# Reading a minibinder interface, swap by swap

The target, an N-acetylmuramoyl-L-alanine amidase domain-containing protein: MKRKITHAVIHCAATQPTASVSSILNYWKNTLKWQNPGYHILIGTSGFTVLSDFNNVTNGAIGYNACGVHFSYIGGIDSSGKPKDTRTELQKHLLKVCLEEIRRLIPNIKVIGHNEVAAKACPSFKVKEAYPEFWTGK

The starting minibinder, 86 residues long: MEELRRAGEEITEEGDFLNVRLKHPRKRPNRPKFRMAFVVVEEGGKLLVSVLRVARDGSLFSATFSSDASDPEELVREILRVVEEQ

The two are predicted to dock like this:
Amino acid sequence: MKRKITHAVIHCAATQPTASVSSILNYWKNTLKWQNPGYHILIGTSGFTVLSDFNNVTNGAIGYNACGVHFSYIGGIDSSGKPKDTRTELQKHLLKVCLEEIRRLIPNIKVIGHNEVAAKACPSFKVKEAYPEFWTGK
Amino acid sequence: MEELRRAGEEITEEGDFLNVRLKHPRKRPNRPKFRMAFVVVEEGGKLLVSVLRVARDGSLFSATFSSDASDPEELVREILRVVEEQ
């Protein structure tokens, strides 16, 4: 690998669960003026979407971008815009698959939620409670 | 299910999800070794397949598609075709 990866960080996109991948990409590029996506892998209701390979830095979490891989699900808020764990059973499972694959690639990788290193509700659940077999803390 | 296991696959079942991992399913010159995970779930009489390929060098590929395959070997060949076209 072209960079030293020490952390896997779990996110939500902070969108309605029905948001499209293209709408999220458009927001980063045209509203936030970003040159890189926020995440490596984005998980919609139907499957994985790779946005950037692990050799590239993404804009996922301040202080954890140079050292991190970032996995996110589309969702994370209710109809009123308040934080909610909106993961479908498929999304819960596909996030687990991401964690299995990154732990096999990098056996000592640390696994955290975005809310453990930022004052945010993202990913709108606690990684320690949802994925205790993978969670490490920062 | 049993046929997938004999080809060096790893198969686990979790609720309604079938996880299948193919290890070095085919040797190809000038391609990095990779691991592949895919999830199969039955939906509306079809198989929903979501594939994640993770190469040792950190490169990634994904695909999601519906399959009419009724034979596990046909499904594996379909997945490999999708993955190798990258």
């Amino acid at each position: 690998m072209k960079r030293k990866i020490t952390h896997a960080v779990i996110h939500c996109a902070a969108t309605q669960p029905t948001a499209s991948v293209s709408s999220i990409l458009n927001y980063w590029k045209n509203t936030l003026k970003w040159q890189n996506p926020g995440y490596h892998i984005l998980i919609g209701t139907s499957g994985f979407t790779v946005l950037s390979d692990f050799n590239n830095v993404t804009n996922g979490a301040i202080g954890y971008n140079a050292c991190g891989v970032h996995f996110s699900y589309i969702g994370g808020i209710d109809s009123s815009g308040k934080p909610k764990d909106t993961r479908t059973e498929l999304q819960k499972h596909l996030l687990k698959v991401c964690l299995e694959e990154i732990r096999r690639l990098i056996p000592n990788i640390k696994v955290i939620g975005h809310n453990e290193v930022a004052a945010k509700a993202c990913p709108s659940f606690k990684v320690k409670e949802a994925y205790p077999e993978f969670w490490t803390g920062k | 299910m049993e046929e997938l296991r004999r080809a060096g696959e790893e198969i686990t079942e979790e609720g309604d999800f079938l996880n299948v991992r193919l290890k070095h399913p085919r040797k190809r010159p000038n391609r990095p070794k990779f691991r592949m995970a895919f999830v199969v779930v039955e939906e509306g009489g079809k198989l929903l397949v979501s594939v994640l390929r993770v190469a040792r060098d950190g490169s990634l590929f994904s695909a999601t598609f519906s399959s009419d395959a009724s034979d596990p070997e046909e499904l594996v060949r379909e997945i490999l075709r999708v993955v190798e076209e990258q």

The binder lays five strands across a site with two parts. One is a helical stretch of the target carrying H93, nonpolar L90 and L94, and charged K96, E100, E101 and R104. The other is a largely nonpolar patch of target strands and loops around I41, F48, V50 and F54.

All structures and binding effects described here are computed predictions, and none has been measured. Each mutant is made from, and compared with, the working design, meaning the best so far. Swaps always refer to the binder.

## 1. R21K

Binder R21 forms salt bridges with target E100 and E101, close to the positive R104. Can lysine stand in?

Result: The swap is predicted to be harmless, but offers no gain and is not kept. K21 bridges only to target E100, suggesting that the second bridge is dispensable here.

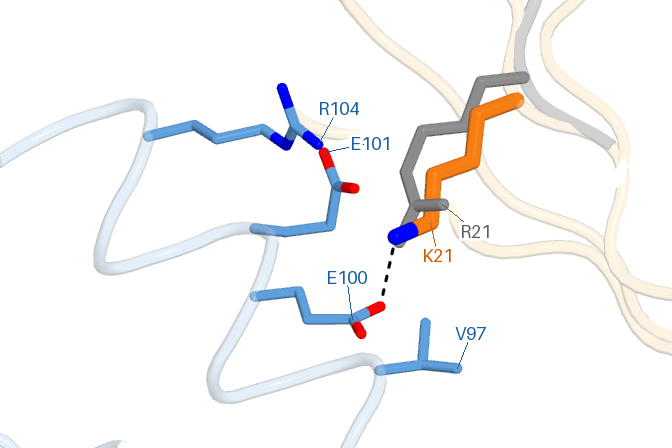
R21K, with the old side chain gray, the new one orange, and target V97, E100, E101 and R104 blue. In every panel, a dashed line is a polar contact in that particular model; some don't hold up in repeat predictions, and the text doesn't count them.

## 2. N19D and R35N

Binder N19 hydrogen-bonds to target H93, while binder R35 sits near the like charge of target R104. What do aspartate and asparagine bring?

Result: The pair is predicted to be harmless, and the working design stays. D19 and N35 hydrogen-bond to and rest against target H93 and R104, respectively, without net benefit.

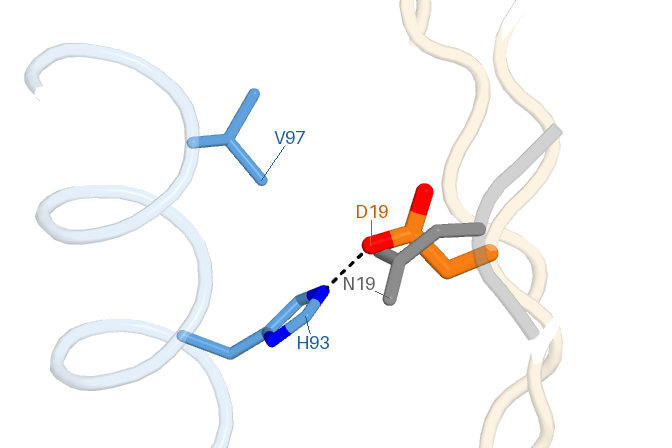
N19D beside target H93 and V97.

## 3. S59R

Binder S59 only grazes target D53 and N55. Does a long, positive side chain make a difference?

Result: Predicted to be harmless but no better, the swap is dropped. R59 makes equally little contact and forms no salt bridge with target D53.

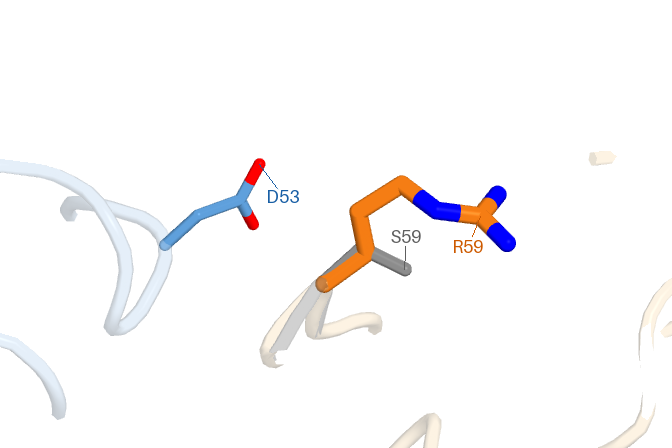
S59R near target D53.

## 4. L60Y

Binder L60 lies against target I41, V50, D53 and F54. How does tyrosine fare there?

Result: It is predicted to be very harmful and is discarded. No reliable binding pose emerges, so a poor fit for the bulky ring and its hydroxyl is only a guess.

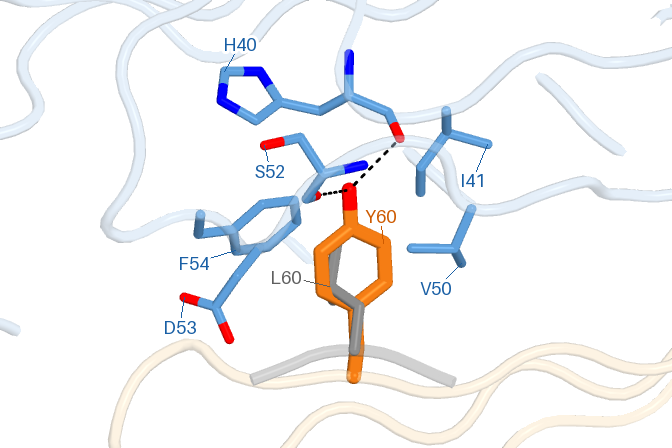
L60Y among target H40, I41, V50, D53 and F54.

## 5. R35L

Binder R35 holds a positive charge near target R104. What if leucine replaces it?

Result: The change is predicted to be harmless and is not adopted. L35 leans on target R104, and removing the like charge apparently gains little in this design.

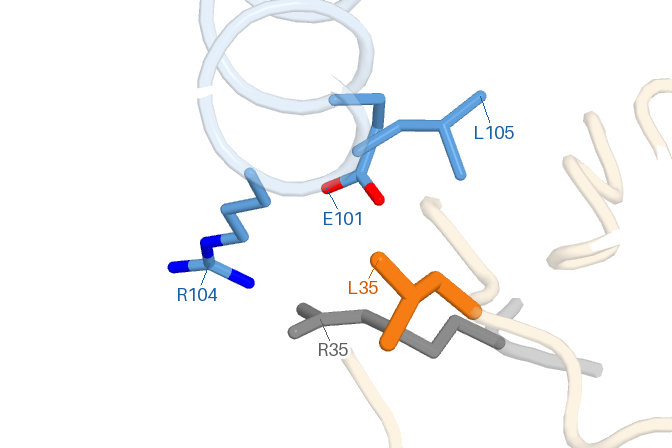
R35L with target E101, R104 and L105.

## 6. L52E and V54L

On the binder's fourth strand, L52 touches target I41 and F48, and V54 touches target E101. What follows from glutamate at 52 and leucine at 54?

Result: The mutant is predicted to be very harmful and is dropped. It cannot be placed reliably on the target. Burying a charge against nonpolar residues is a plausible cause, though neither swap is tested alone.

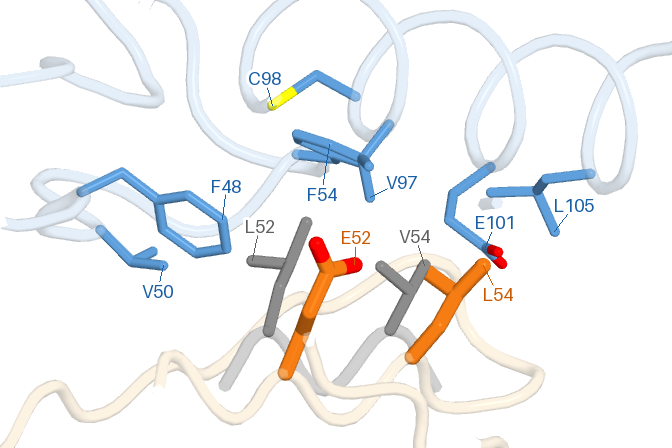
L52E and V54L with target F48, F54, C98 and E101.

## 7. R35N and L60F

Binder R35 neighbors target R104, and binder L60 covers target I41, V50, D53 and F54. How do asparagine and phenylalanine compare?

Result: Together they are predicted to be harmful, so neither stays. N35 makes only glancing contact, while F60 reaches target H40 and V69 but leaves D53. The ring may fit less well than leucine, but its effect is not isolated.

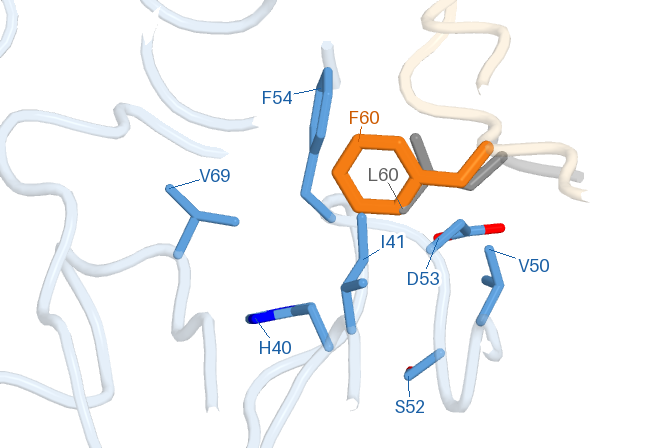
L60F among target H40, I41, V50, F54 and V69.

## 8. L52K and S59D

Binder L52 rests on target I41 and F48, while binder S59 skims target D53 and N55. What happens when both become charged?

Result: This combination is predicted to be very harmful and is discarded, with no dependable pose to inspect. Both mutants with a charge at binder position 52 fare badly, hinting that it needs a nonpolar side chain, although each carries a second swap.

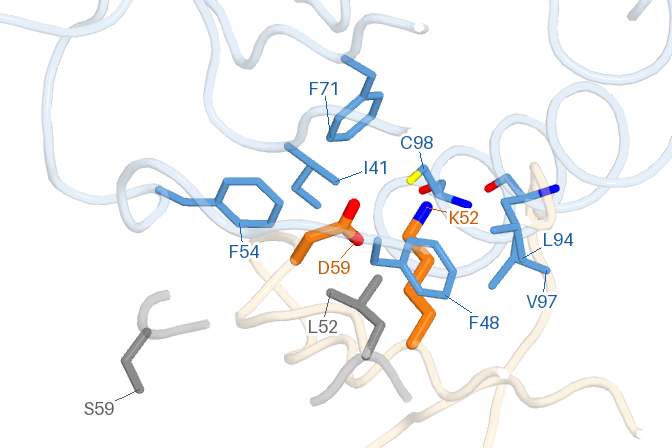
L52K and S59D laid onto the earlier design's pose, near target I41, F48, L94 and C98.

## 9. V54M and R56L

Binder V54 contacts target E101, and binder R56, in a loop, hardly reaches target M1 and L105. What do methionine and leucine do here?

Result: The pair is predicted to be helpful, and this mutant becomes the working design. M54 meets target F54, F71, C98, E101 and I102, while L56 settles against target L105. Binder L52 also picks up target C98. Fuller nonpolar packing probably explains the gain, though the credit cannot be divided.

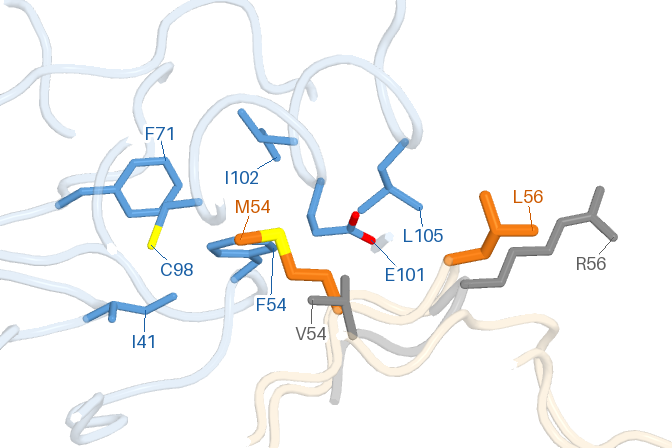
V54M and R56L with target F54, F71, C98, E101, I102 and L105.

## 10. N19Q and R35K

Binder N19 hydrogen-bonds to target H93, and binder R35 now lies against target R104. Do two conservative swaps matter?

Result: They are predicted to be harmful and are not kept. Q19 adds a hydrogen bond to target E100, but K35 only brushes the helix. Lost packing may outweigh the extra bond.

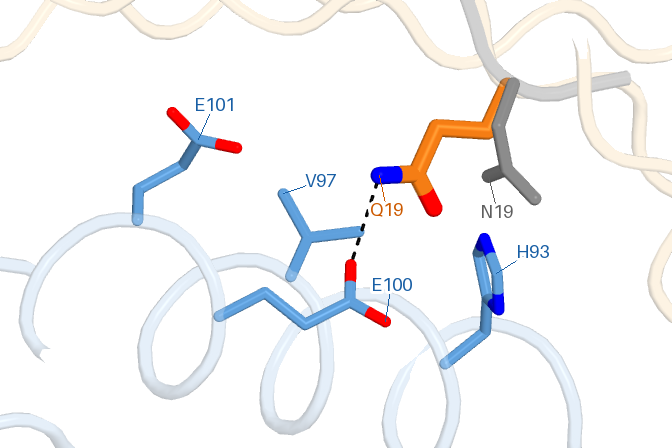
N19Q beside target H93, V97, E100 and E101.

## 11. T64W

On the binder's fifth strand, T64 has only faint contact with target S46, G47 and F48. What does tryptophan change?

Result: Tryptophan is predicted to be helpful and joins the working design. W64 merely grazes target S46, so the contacts do not explain the gain.

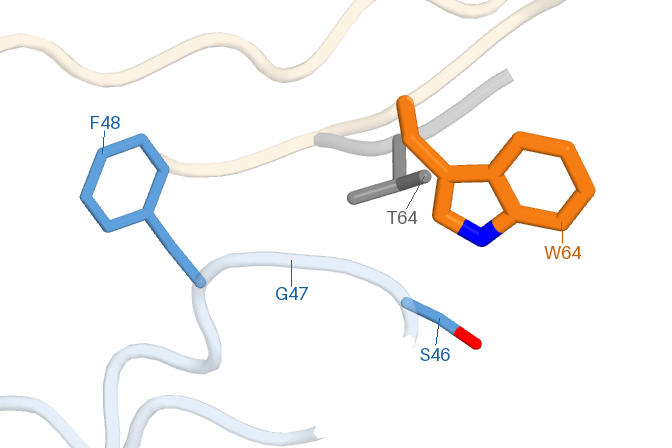
T64W near target S46, G47 and F48.

## 12. R21K and V39F

Binder R21 pairs with target E100 and E101, and binder V39 sits on target H93 and L94. How do lysine and phenylalanine fare together?

Result: Predicted to be very harmful, the mutant is dropped. F39 still touches the same residues, but K21 has no lasting contact, and the salt bridges from binder E10 and E14 to target R104 and K96 vanish. Since R21K alone is tolerated in the starting design, the ring is the likelier cause, perhaps by displacing the binder.

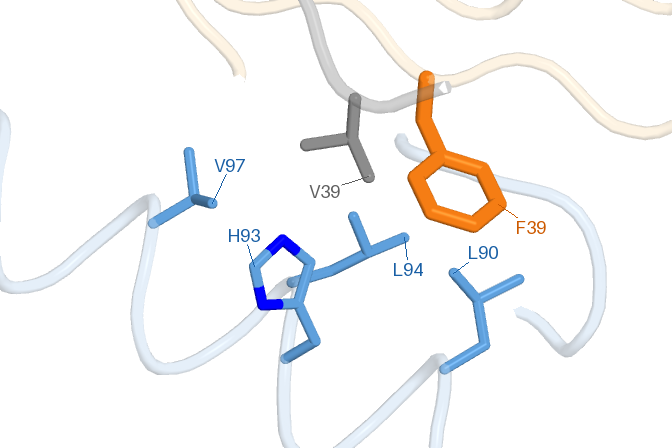
V39F against target L90, H93, L94 and V97.

## 13. V39K and W64T

Binder V39 contacts target H93 and L94, and binder W64 skims target S46. What if 39 becomes lysine while 64 returns to threonine?

Result: The pair is predicted to be harmful, so V39 and W64 remain. K39 touches target L90 instead, and binder E10 loses its bridge to target R104. Undoing T64W could itself account for the decline, leaving lysine's share uncertain.

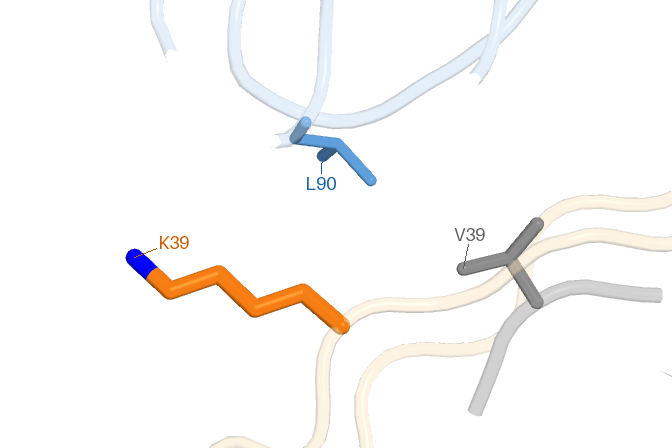
V39K near target L90, with the old binder laid onto the new pose.

## 14. E14D and N19D

Binder E14 touches target H93 and bridges to K96, close to the target's negative E100. Binder N19 hydrogen-bonds to that same histidine. What do two aspartates do?

Result: They are predicted to be helpful, and both enter the working design. Each hydrogen-bonds to and presses against target H93. The shorter D14 keeps the salt bridge and avoids target E100, although D19 now lies near that charge. A snugger hold on the histidine may explain the joint gain.

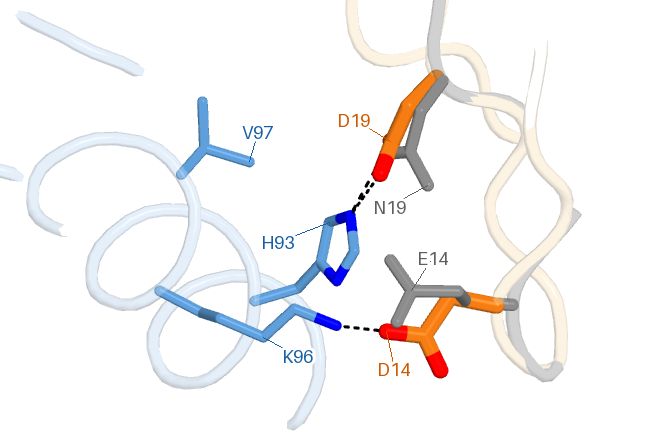
E14D and N19D with target H93, K96 and V97.

## 15. R35M

Binder R35 now lies along target E101 and R104 and forms a salt bridge with the glutamate. Can methionine take over?

Result: Methionine is predicted to be harmful and is not kept. M35 retains only the contact with target R104, so losing E101 is the likely cost. That bridge is absent from the starting design, which may be why R35L is tolerated there.

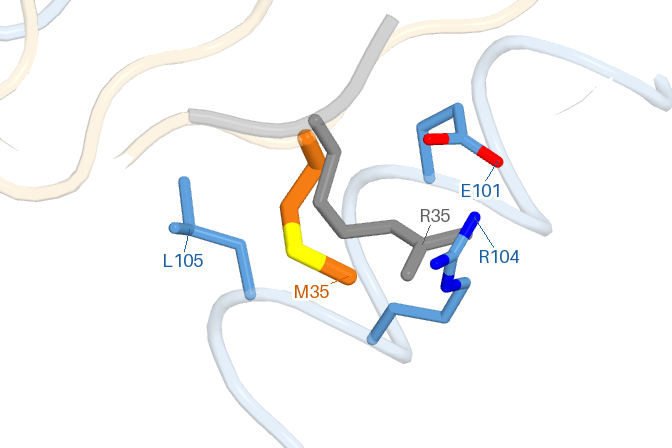
R35M beside target E101, R104 and L105.

## 16. R35N

With binder R35 bridging to target E101 and touching R104, what does asparagine do on its own?

Result: The swap is predicted to be very harmful, and arginine stays. N35 scarcely reaches the helix, and probably suffers from losing both packing and charge pairing. In mutant 2, the same swap has no salt bridge to lose.

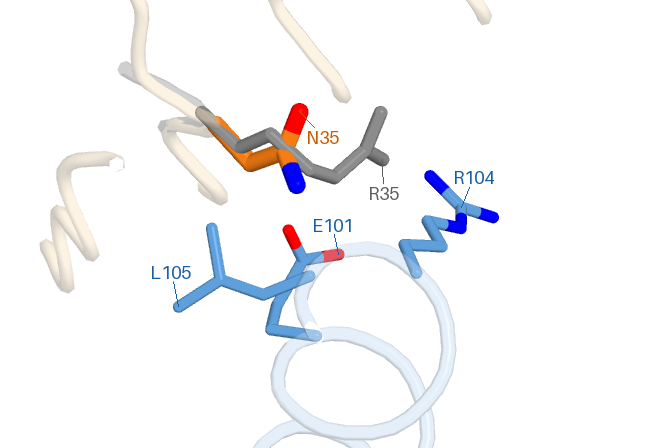
R35N near target E101, R104 and L105.

## 17. F17H

Binder F17 spreads across target E89, L90 and H93. Will a different ring serve?

Result: Histidine is predicted to be very harmful and is discarded. H17 touches only target H93, which also loses its hydrogen bond with binder D14. The smaller, more polar ring seems unable to cover this end of the helix.

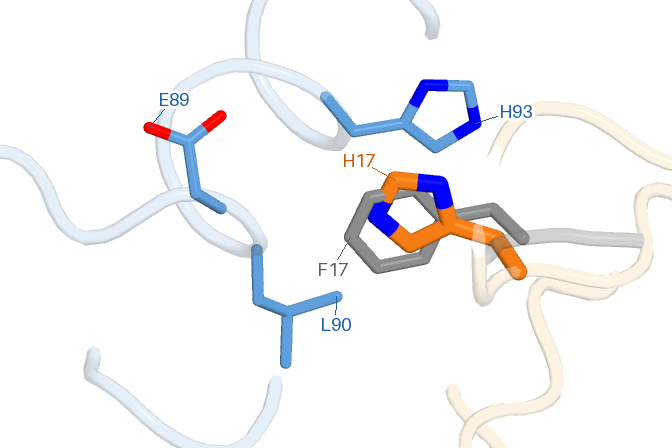
F17H with target E89, L90 and H93.

## 18. R35Y and D57N

Binder R35 engages target E101 and R104, while the backbone of binder D57 hydrogen-bonds to target N55. What comes of tyrosine and asparagine?

Result: The mutant is predicted to be harmful and is dropped. N57 keeps the backbone bond, while Y35 lies on target R104 and L105 but gives up E101. The lost salt bridge is again a plausible cause, though D57N may contribute.

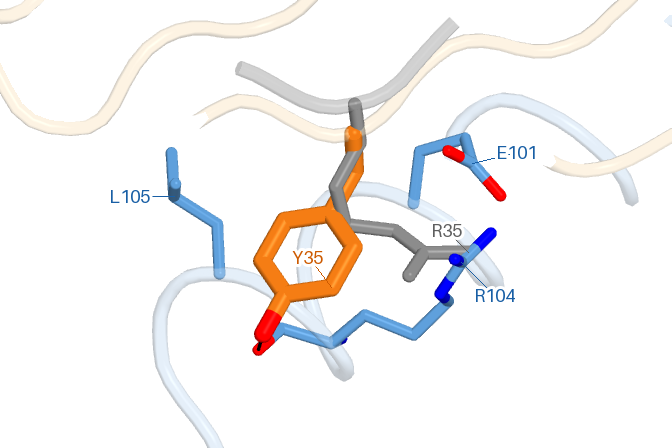
R35Y beside target E101, R104 and L105.

## The final design

The best design overall is mutant 14, carrying E14D, N19D, V54M, R56L and T64W. It is predicted to be a far better binder than the start, and its interface is modelled with confidence.

Its sequence: MEELRRAGEEITEDGDFLDVRLKHPRKRPNRPKFRMAFVVVEEGGKLLVSVLRMALDGSLFSAWFSSDASDPEELVREILRVVEEQ

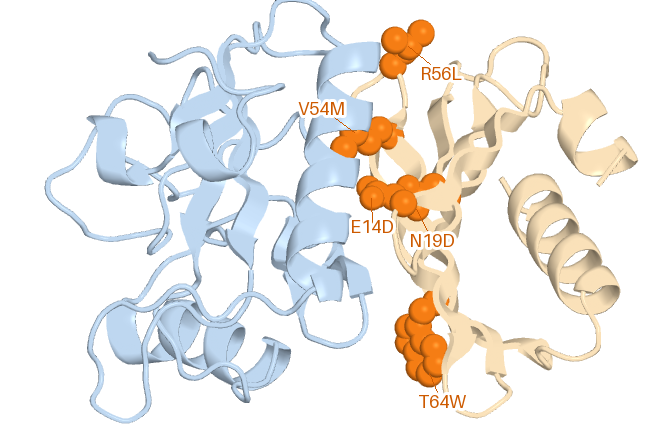
The final complex, with the target pale blue, the binder pale orange, and side chains that differ from the start as orange spheres.

## What this target wants

At the target's nonpolar patch, the predictions favor aliphatic side chains: binder L52 and L60, with M54 reaching toward target F71 and I102, and L56 on target L105. Binder G58 and S62 add hydrogen bonds to the target's backbone. Tryptophan is favored at binder position 64, for reasons the contacts leave unclear.

Along the helix, they favor binder F17, a compact V39, and the D14 and D19 pair around target H93. Binder E10, D14 and R21 supply complementary charges, and R35 is preferred once it bridges to target E101.

The predictions argue against tyrosine at binder position 60, histidine at 17, and replacing a salt-bridged R35. Less certainly, because these changes come paired with others, they also disfavor charge at 52, phenylalanine at 60, and bulk or charge at 39.